# Editing a nanobody against a helical surface of SlmA

The surface covered by this nanobody was a largely helical patch of charged, polar and hydrophobic side chains on the bacterial protein SlmA (synthetically lethal with a defective Min system protein A).

Target sequence: MSFIEDSLITRINLILKDEKETMTRLRLIVQLILGFGERNPGLTRILTGHALMFEQDRLQGRINQLFERIEVQLRQVMRERKMREGEAFQADEALLASQLLAFCEGLLSRYVSF

Starting nanobody: EVQLVESGGGVVQPGGSLRLSCAASGFTFRLYAMYWYRQAAGIERELIASIAIFDYAFYVDSVKGRFTISRDNSENTMYLQMNSLRAEDTGLYYCAAEGRRGGRVYTYWGQGTLVTVSS

Co-folded model of the target and the binder:
């Protein structure tokens, strides 16, 4: 679990280091989250409420915290747009980040159903 | 209750250095994004640096290369190392924390610490 979390966080940091355009950053992070979910179906089932009966509540807490941390990073990426590109988002960045993650979770839920 | 307490402000000559601290309590520090804002007289409060949960830090151009933001999750404290200070850096420096509480995202503010750069 900890190795998997660290791998995802490390890859997000590499995207932010290598890419400066906000919409490209967001697209690459979304692609990374979806690919992570495809490669880790047990964790994806836990994240999306499809956990098998022997999967533990403790993994649920860790996965939830991981995605809360990713949400914070997405808000920050969105907030930086004004300073990097001269144009802020027209909507609340907290709402946009939450919607983006909800979209990712919805796609992953469809992936692990059955 | 969320509390953010800034310290380390003071009077310093141009070219000097200061280190600001923001001690946090009342929330799970490692789950919050942390920010430094600055307010000069007659100007709106402006973001100058941020540090997320990961290693990523952001700086506005006017402080990049001179200021370094950091955090210590074991001490629930954020820092701002300010080097090569200029008169334009004079102002009230605020710590801010942003994270989820009860299903909503909130931003909490400290009371600020004054930095005066003068000869």
């Amino acid at each position: 679990m900890s190795f998997i979390e660290d791998s995802l966080i490390t890859r997000i940091n590499l995207i932010l280091k290598d890419e400066k355009e906000t919409m490209t950053r967001l697209r690459l992070i979304v692609q990374l989250i979806l690919g992570f979910g495809e490669r880790n179906p047990g964790l994806t089932r836990i994240l999306t409420g499809h956990a098998l009966m022997f999967e533990q509540d403790r993994l649920q807490g860790r996965i939830n915290q991981l995605f809360e941390r990713i949400e914070v990073q997405l808000r920050q990426v969105m907030r930086e747009r004004k300073m990097r590109e001269g144009e802020a988002f027209q909507a609340d960045e907290a709402l946009l980040a939450s919607q983006l993650l909800a979209f990712c979770e919805g796609l992953l839920s469809r992936y692990v159903s059955f | 209750e969320v509390q953010l307490v800034e310290s380390g402000g003071g009077v310093v000559q141009p070219g000097g250095s200061l280190r600001l601290s923001c001690a946090a309590s009342g929330f799970t520090f490692r789950l919050y994004a942390m920010y430094w804002y600055r307010q000069a007289a007659g100007i709106e409060r402006e973001l100058i640096a941020s540090i997320a949960i990961f290693d990523y830090a952001f700086y506005v151009d006017s402080v990049k290369g001179r200021f370094t933001i950091s955090r210590d999750n074991s001490e629930n404290t954020m820092y701002l190392q300010m080097n090569s200070l200029r008169a334009e850096d004079t102002g009230l420096y605020y710590c801010a924390a942003e994270g989820r509480r009860g299903g909503r995202v909130y931003t909490y503010w400290g009371q600020g610490t004054l930095v005066t750069v003068s000869s």

Every structure and every verdict on binding came from computation, not measurement. Each candidate was built on the current lead, the best design up to that point, and compared with it. Residues were numbered sequentially along each chain, not by an antibody scheme.

## 1. Y56M

Y56M, in the nanobody's second binding loop (CDR2), was predicted to be harmful. It exchanged an aromatic ring for a flexible side chain, but neither this candidate nor the start could be placed reliably on the target, so no contacts explained the result. The start remained the current lead.

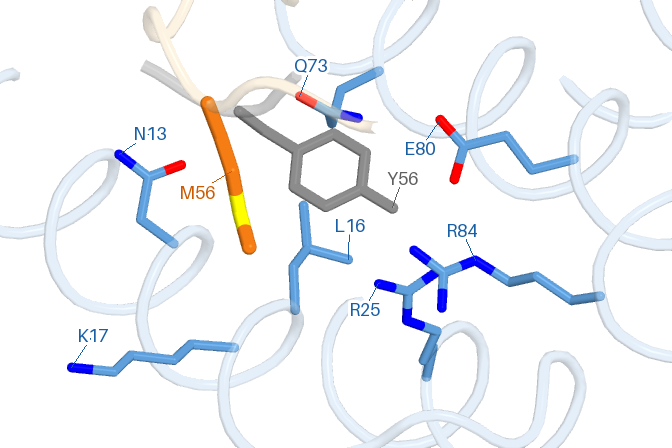
Y56M is shown near target N13, L16 and K17, with the old side chain gray, the new one orange and target residues blue. Throughout, dashed lines are the polar contacts of just the one model drawn; the description keeps to bonds found in a majority of the models.

## 2. S50N/G99W

S50N/G99W underperformed in silico. Both edits added bulk, an amide in CDR2 and a large ring in CDR3. The nanobody's position stayed uncertain, leaving no structural basis for blaming either.

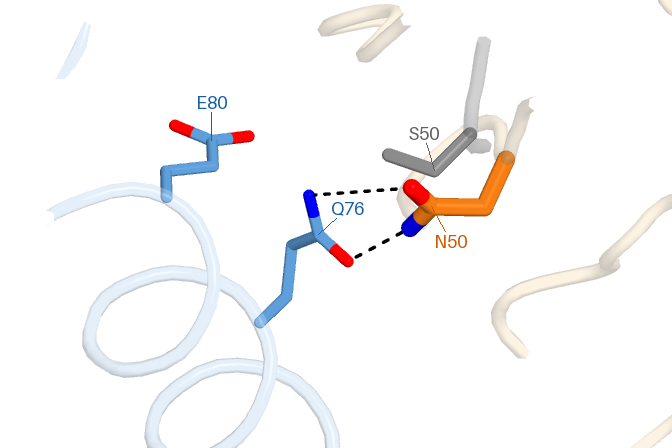
S50N is shown with target Q76 and E80.

## 3. L31Y/A52S

L31Y/A52S gave a far better predicted binder and became the current lead. The model now placed the nanobody with confidence. In CDR1, Y31 lay against target Q65 and R69 and hydrogen-bonded to Q65, while S52 in CDR2 hydrogen-bonded to target Q73.

Each edit put a hydroxyl where there had been only hydrocarbon, which plausibly suited these glutamines. Because the edits arrived together, neither could take the credit alone.

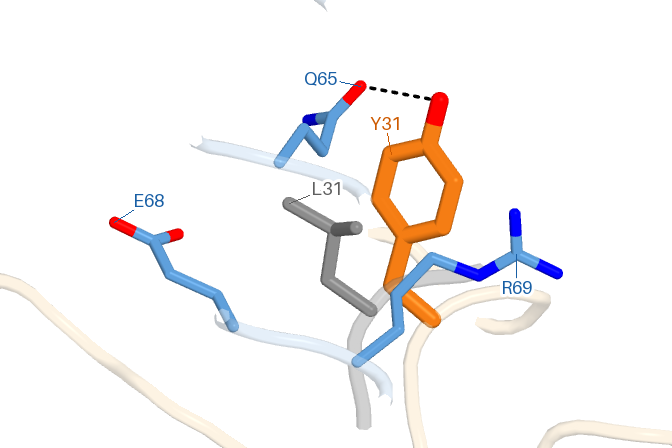
L31Y is shown beside target Q65, E68 and R69.

## 4. Y31L/A33S

Y31L/A33S made the nanobody far less likely to bind, by the model, and its placement became uncertain again. Restoring leucine removed the ring and hydroxyl that had met target Q65. Serine added polarity at CDR1 position 33, where alanine had only grazed target V72 and Q76. Losing tyrosine was a plausible cause, although A33S could have contributed.

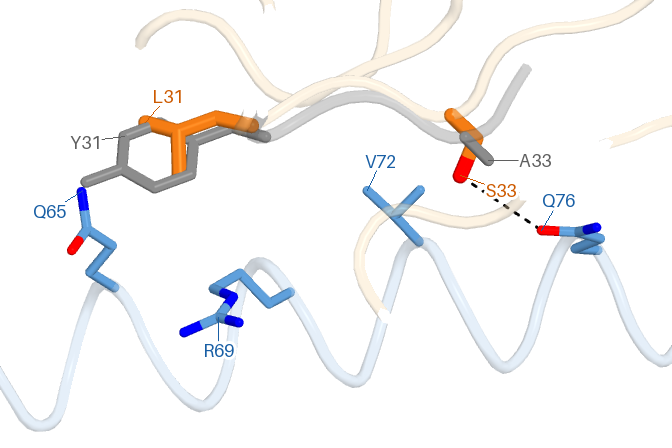
Y31L/A33S is shown with target Q65, R69, V72 and Q76.

## 5. Y31R/I53V

With Y31R/I53V, the modelled interaction got weaker. Binder R31 still touched target Q65 but lacked tyrosine's hydrogen bond and its contact with target R69, whose positive charge may have been unwelcoming. In CDR2, the smaller V53 kept isoleucine's contacts with target R69 and V72 and added a backbone hydrogen bond to R69. Farther away, binder L47 lost contact with target M83, and binder T107 lost its hydrogen bond to target R79.

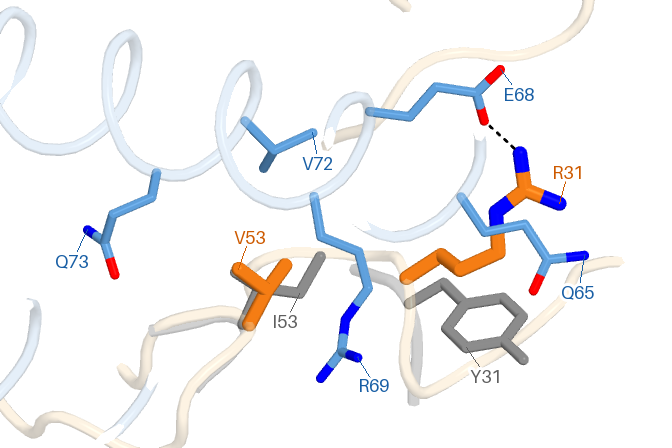
Y31R/I53V is shown among target Q65, R69 and V72.

## 6. Y31Q/I53H

Y31Q/I53H was a far poorer predicted binder, with no dependable arrangement on the target. Glutamine offered hydrogen bonding without a ring, and histidine brought polarity where isoleucine had rested on target R69 and V72. Every replacement of binder Y31 had now fared badly, suggesting that tyrosine mattered, though each had come with a second edit.

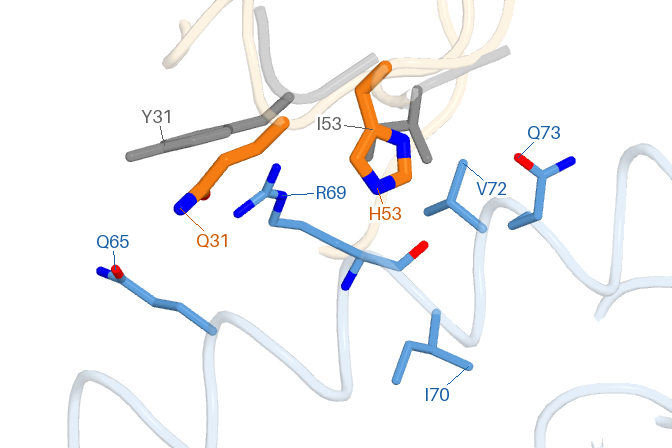
Y31Q/I53H is shown with target Q65, R69, I70 and V72.

## 7. F54M

F54M, in CDR2, was predicted to be very harmful. Phenylalanine had nestled among target I9, I12, R69, I70 and Q73, with a backbone hydrogen bond to N13. With methionine, the model no longer settled on a complex. This single edit suggested that hydrophobicity alone was insufficient, and that the isoleucine-rich patch suited a broad, rigid ring.

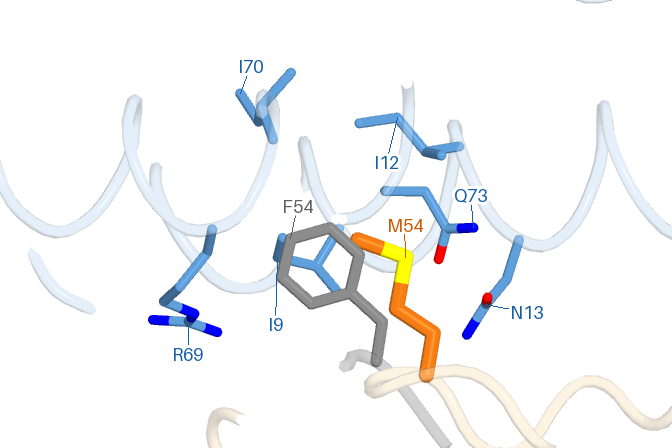
F54M is shown among target I9, I12, N13, R69, I70 and Q73.

## 8. R100N

R100N, in CDR3, was predicted to be harmless but offered no clear gain, so it was not kept. Arginine had formed salt bridges with target E68 and E71, whereas asparagine hydrogen-bonded to E71 and R75 and touched V72. Elsewhere, gains included a hydrogen bond from binder Y56 to target R25, while binder Y35 and Y37 lost contacts with target R79. These exchanges may have roughly cancelled.

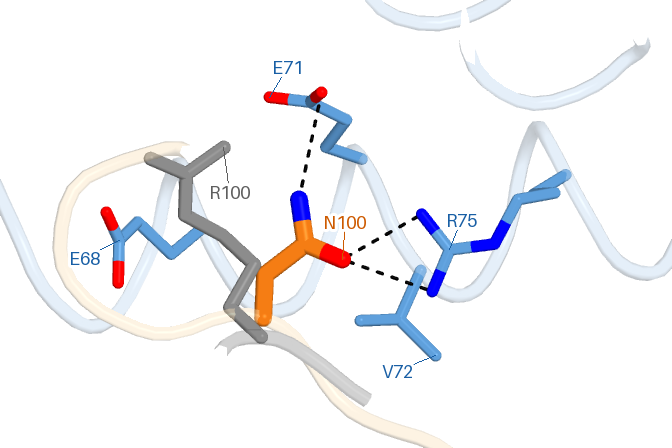
R100N is shown with target E68, E71, V72 and R75.

## 9. E98D

E98D, also in CDR3, outperformed the current lead in silico and was carried forward with L31Y/A52S. Glutamate had lain against target R75 and formed salt bridges with R75 and R79. Aspartate, shorter by one carbon, kept only the bridge to R79, and binder R30 came near the similarly charged target R69.

These contacts did not explain the gain. The shorter acid may simply have fitted more comfortably beside target R79.

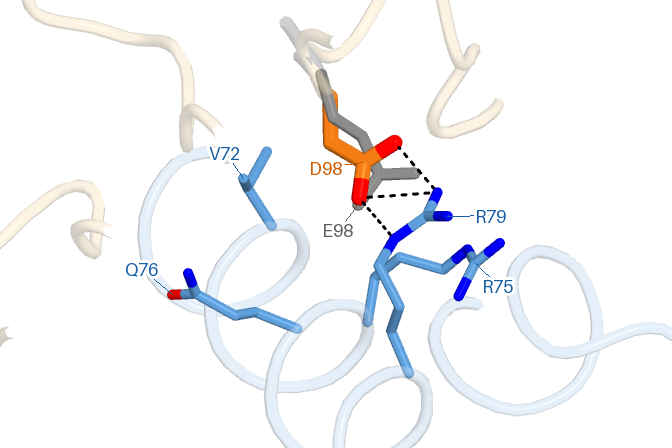
E98D is shown near target R75, Q76 and R79.

## 10. Y35E

With Y35E, in CDR1, the modelled interaction got much weaker. Tyrosine had pressed against target Q76 and R79. Glutamate replaced that packing with a salt bridge to R79, and binder L47 lost its contacts with target E80 and M83. New polar links from binder D98 and T107 to target R75 did not compensate. The ring's shape probably mattered more here than a complementary charge.

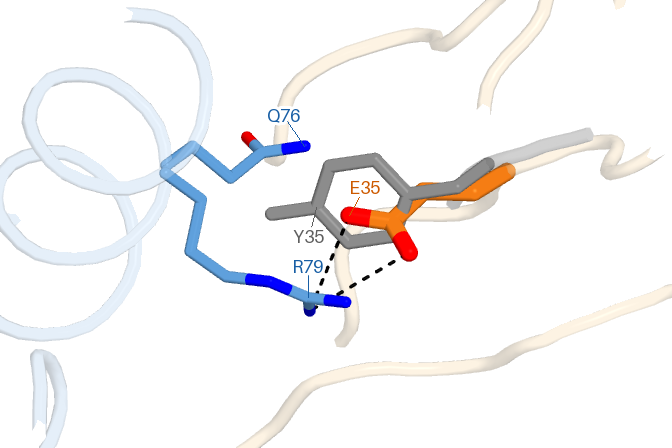
Y35E is shown beside target Q76 and R79.

## 11. S52N/Y56W

S52N/Y56W, both in CDR2, performed about as well as the current lead in silico and was not adopted. Binder N52 kept the hydrogen bond to target Q73 and added one to N13. Binder W56 rested on target N13 and K17, where tyrosine had covered L16 and K17. Losses elsewhere may have offset the additions, including the hydrogen bonds from binder Y31 to target Q65 and binder F54 to target N13.

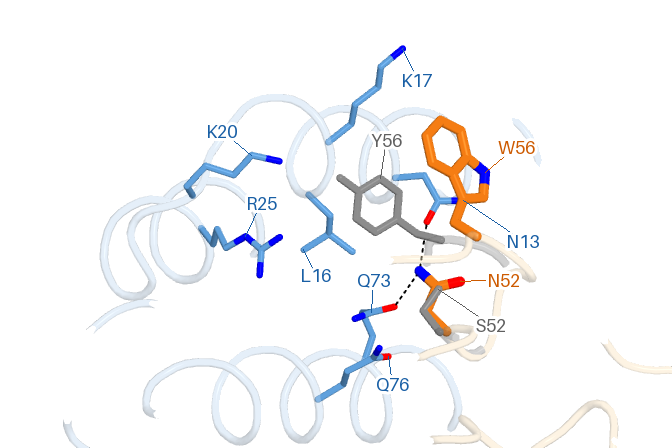
S52N/Y56W is shown with target N13, L16, K17 and Q73.

## 12. A33H

A33H made the nanobody far less likely to bind, by the model. Where alanine had scarcely reached target V72 and Q76, histidine touched and hydrogen-bonded to Q76. However, the nanobody shifted. Despite some new packing, binder Y31 lost its hydrogen bond to target Q65, and framework E44 lost its salt bridge to target K82. Position 33 appeared to have little room for a ring.

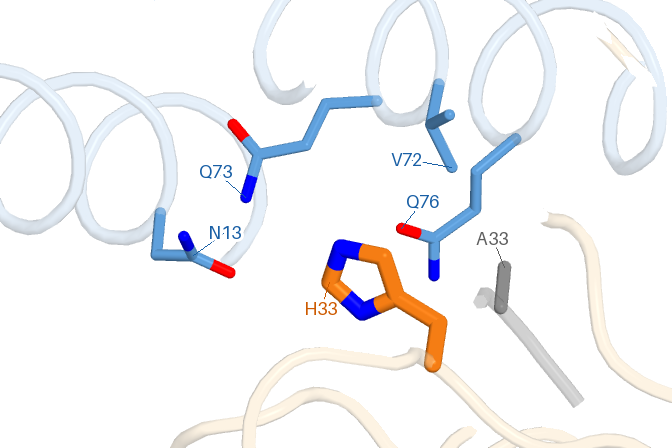
A33H is shown near target V72, Q73 and Q76.

## 13. R100N

R100N, now on the lead containing D98, again left the modelled interaction about unchanged and was not kept. Asparagine touched target E68 and hydrogen-bonded to E71, replacing arginine's salt bridges. The same result in two backgrounds suggested that a neutral polar group could serve this acidic spot about as well as a positive charge.

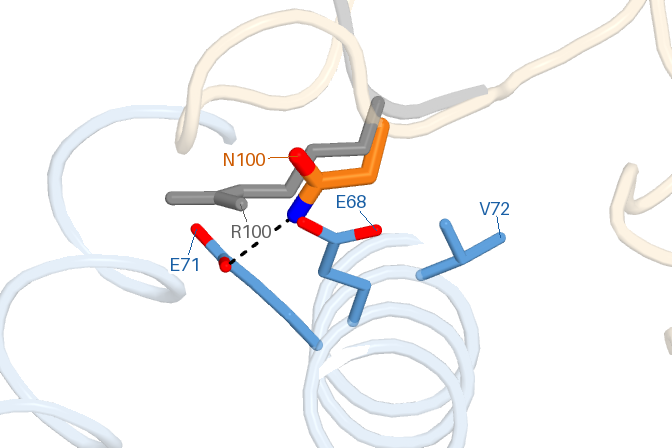
R100N is shown beside target E68, E71 and V72.

## 14. D55G

D55G, in CDR2, was predicted to be harmless, and the current lead stayed. Neither residue made a lasting contact with the target, which probably explained the tolerance. The salt bridge from binder E44 to target K82 disappeared, but so did the close approach of positive charges between binder R30 and target R69.

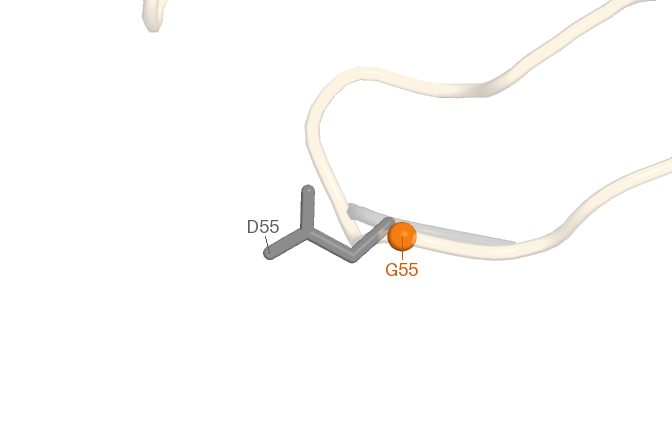
D55G is shown with no target residue near enough to be drawn.

## 15. S52G/F58W

S52G/F58W, both in CDR2, was about as likely to bind as the current lead, by the model, and was not retained. Glycine gave up serine's hydrogen bond to target Q73 and only brushed Q76. Tryptophan covered target E80, M83 and R84, as phenylalanine had. The serine hydroxyl thus seemed dispensable in this pairing, and the larger ring brought no evident benefit.

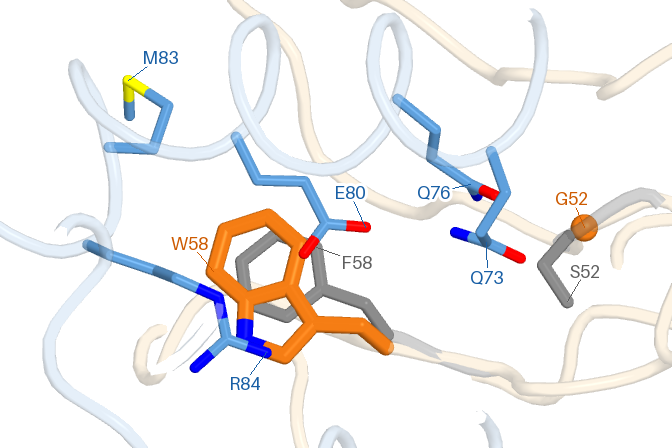
S52G/F58W is shown with target Q73, Q76, E80, M83 and R84.

## 16. T107E

T107E, in CDR3, gave a poorer predicted binder. Threonine's hydrogen bond to target R79 became a salt bridge, and binder D98 gained a bridge to target R75. However, binder Y37 lost its hydrogen bond to target R79, and binder R100 its bridge to target E68. As with Y35E, another acid near an arginine already paired with D98 may have disturbed more than it added.

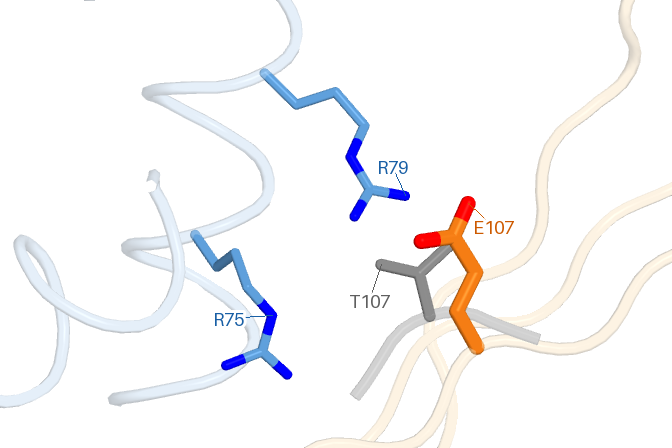
T107E is shown near target R75 and R79.

## 17. A33I/V105L

A33I/V105L underperformed severely in silico, leaving no trustworthy model of the complex. In CDR3, valine had fitted against target E71, V72 and R75, while binder A33 had sat at the edge of target V72 and Q76. Both replacements were larger. Crowding at position 33 would agree with A33H, but the effect of leucine could not be separated.

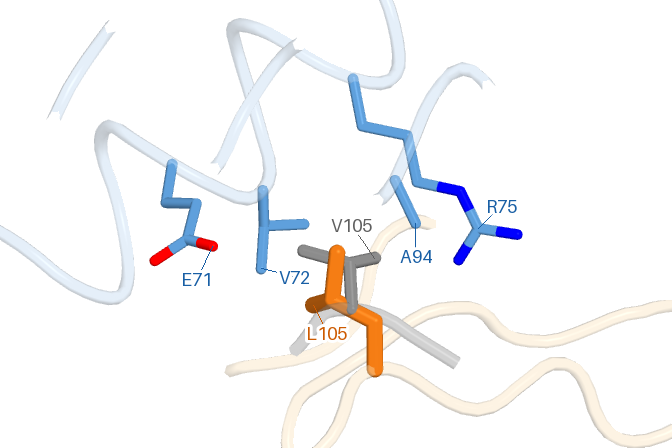
V105L is shown among target E71, V72, R75 and A94.

## 18. F58D

F58D, in CDR2, was predicted to be helpful and was carried forward. Phenylalanine had lain across target E80, M83 and R84, whereas aspartate formed salt bridges with K20 and R84. Binder Y56 also gained contact with target N13, while binder R30 and Y31 no longer met target R69.

Pairing with the basic residues apparently outweighed both the lost packing and the nearby negative charge of target E80. Since tryptophan had brought no gain alongside S52G, charge seemed more useful here than bulk.

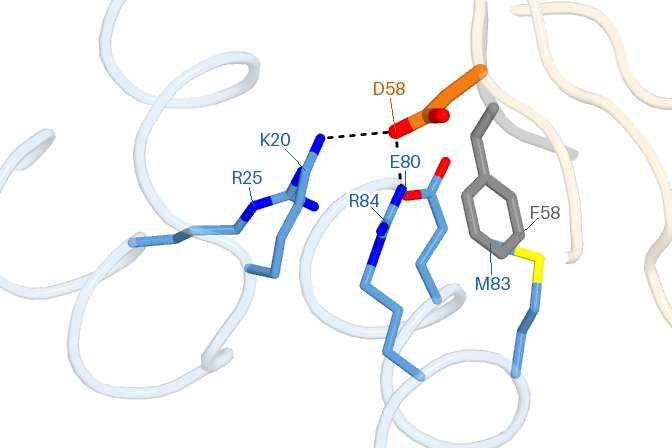
F58D is shown with target K20, E80, M83 and R84.

## The resulting design

Candidate 18 was the best overall, carrying L31Y/A52S/F58D/E98D. It was a far better predicted binder than the start, with a confidently modelled interface.

Final nanobody: EVQLVESGGGVVQPGGSLRLSCAASGFTFRYYAMYWYRQAAGIERELIASISIFDYADYVDSVKGRFTISRDNSENTMYLQMNSLRAEDTGLYYCAADGRRGGRVYTYWGQGTLVTVSS

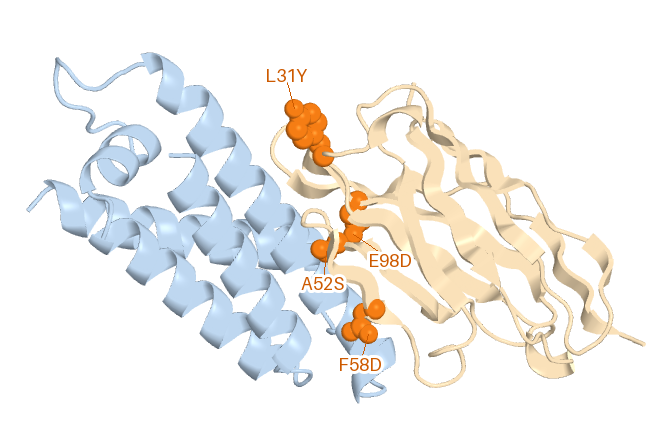
The whole final complex is shown with the target pale blue, the binder pale orange and the side chains that differ from the start as orange spheres.

## What the predictions favored

The predictions favored aromatic rings at binder positions 54, against the target's isoleucine patch, and 35, against target Q76 and R79. Single edits supported both, whereas support for tyrosine at 31, beside target Q65, came only from paired edits. Aspartate was preferred at binder position 58, between target K20 and R84, and at 98, facing target R79.

Binder L47, I53, Y56 and V105 supplied further packing, and the neutral hydroxyls of binder Y37 and T107 met target R79. Binder positions 52, 55 and 100 tolerated the changes tried on the improved leads.

The changes to avoid were removing the rings at binder positions 31, 35 and 54, adding acids at 35 or 107, and replacing the small alanine at 33, particularly with histidine. A new salt bridge or hydrogen bond was not enough by itself, and the model appeared to favor one only where the surrounding fit largely survived.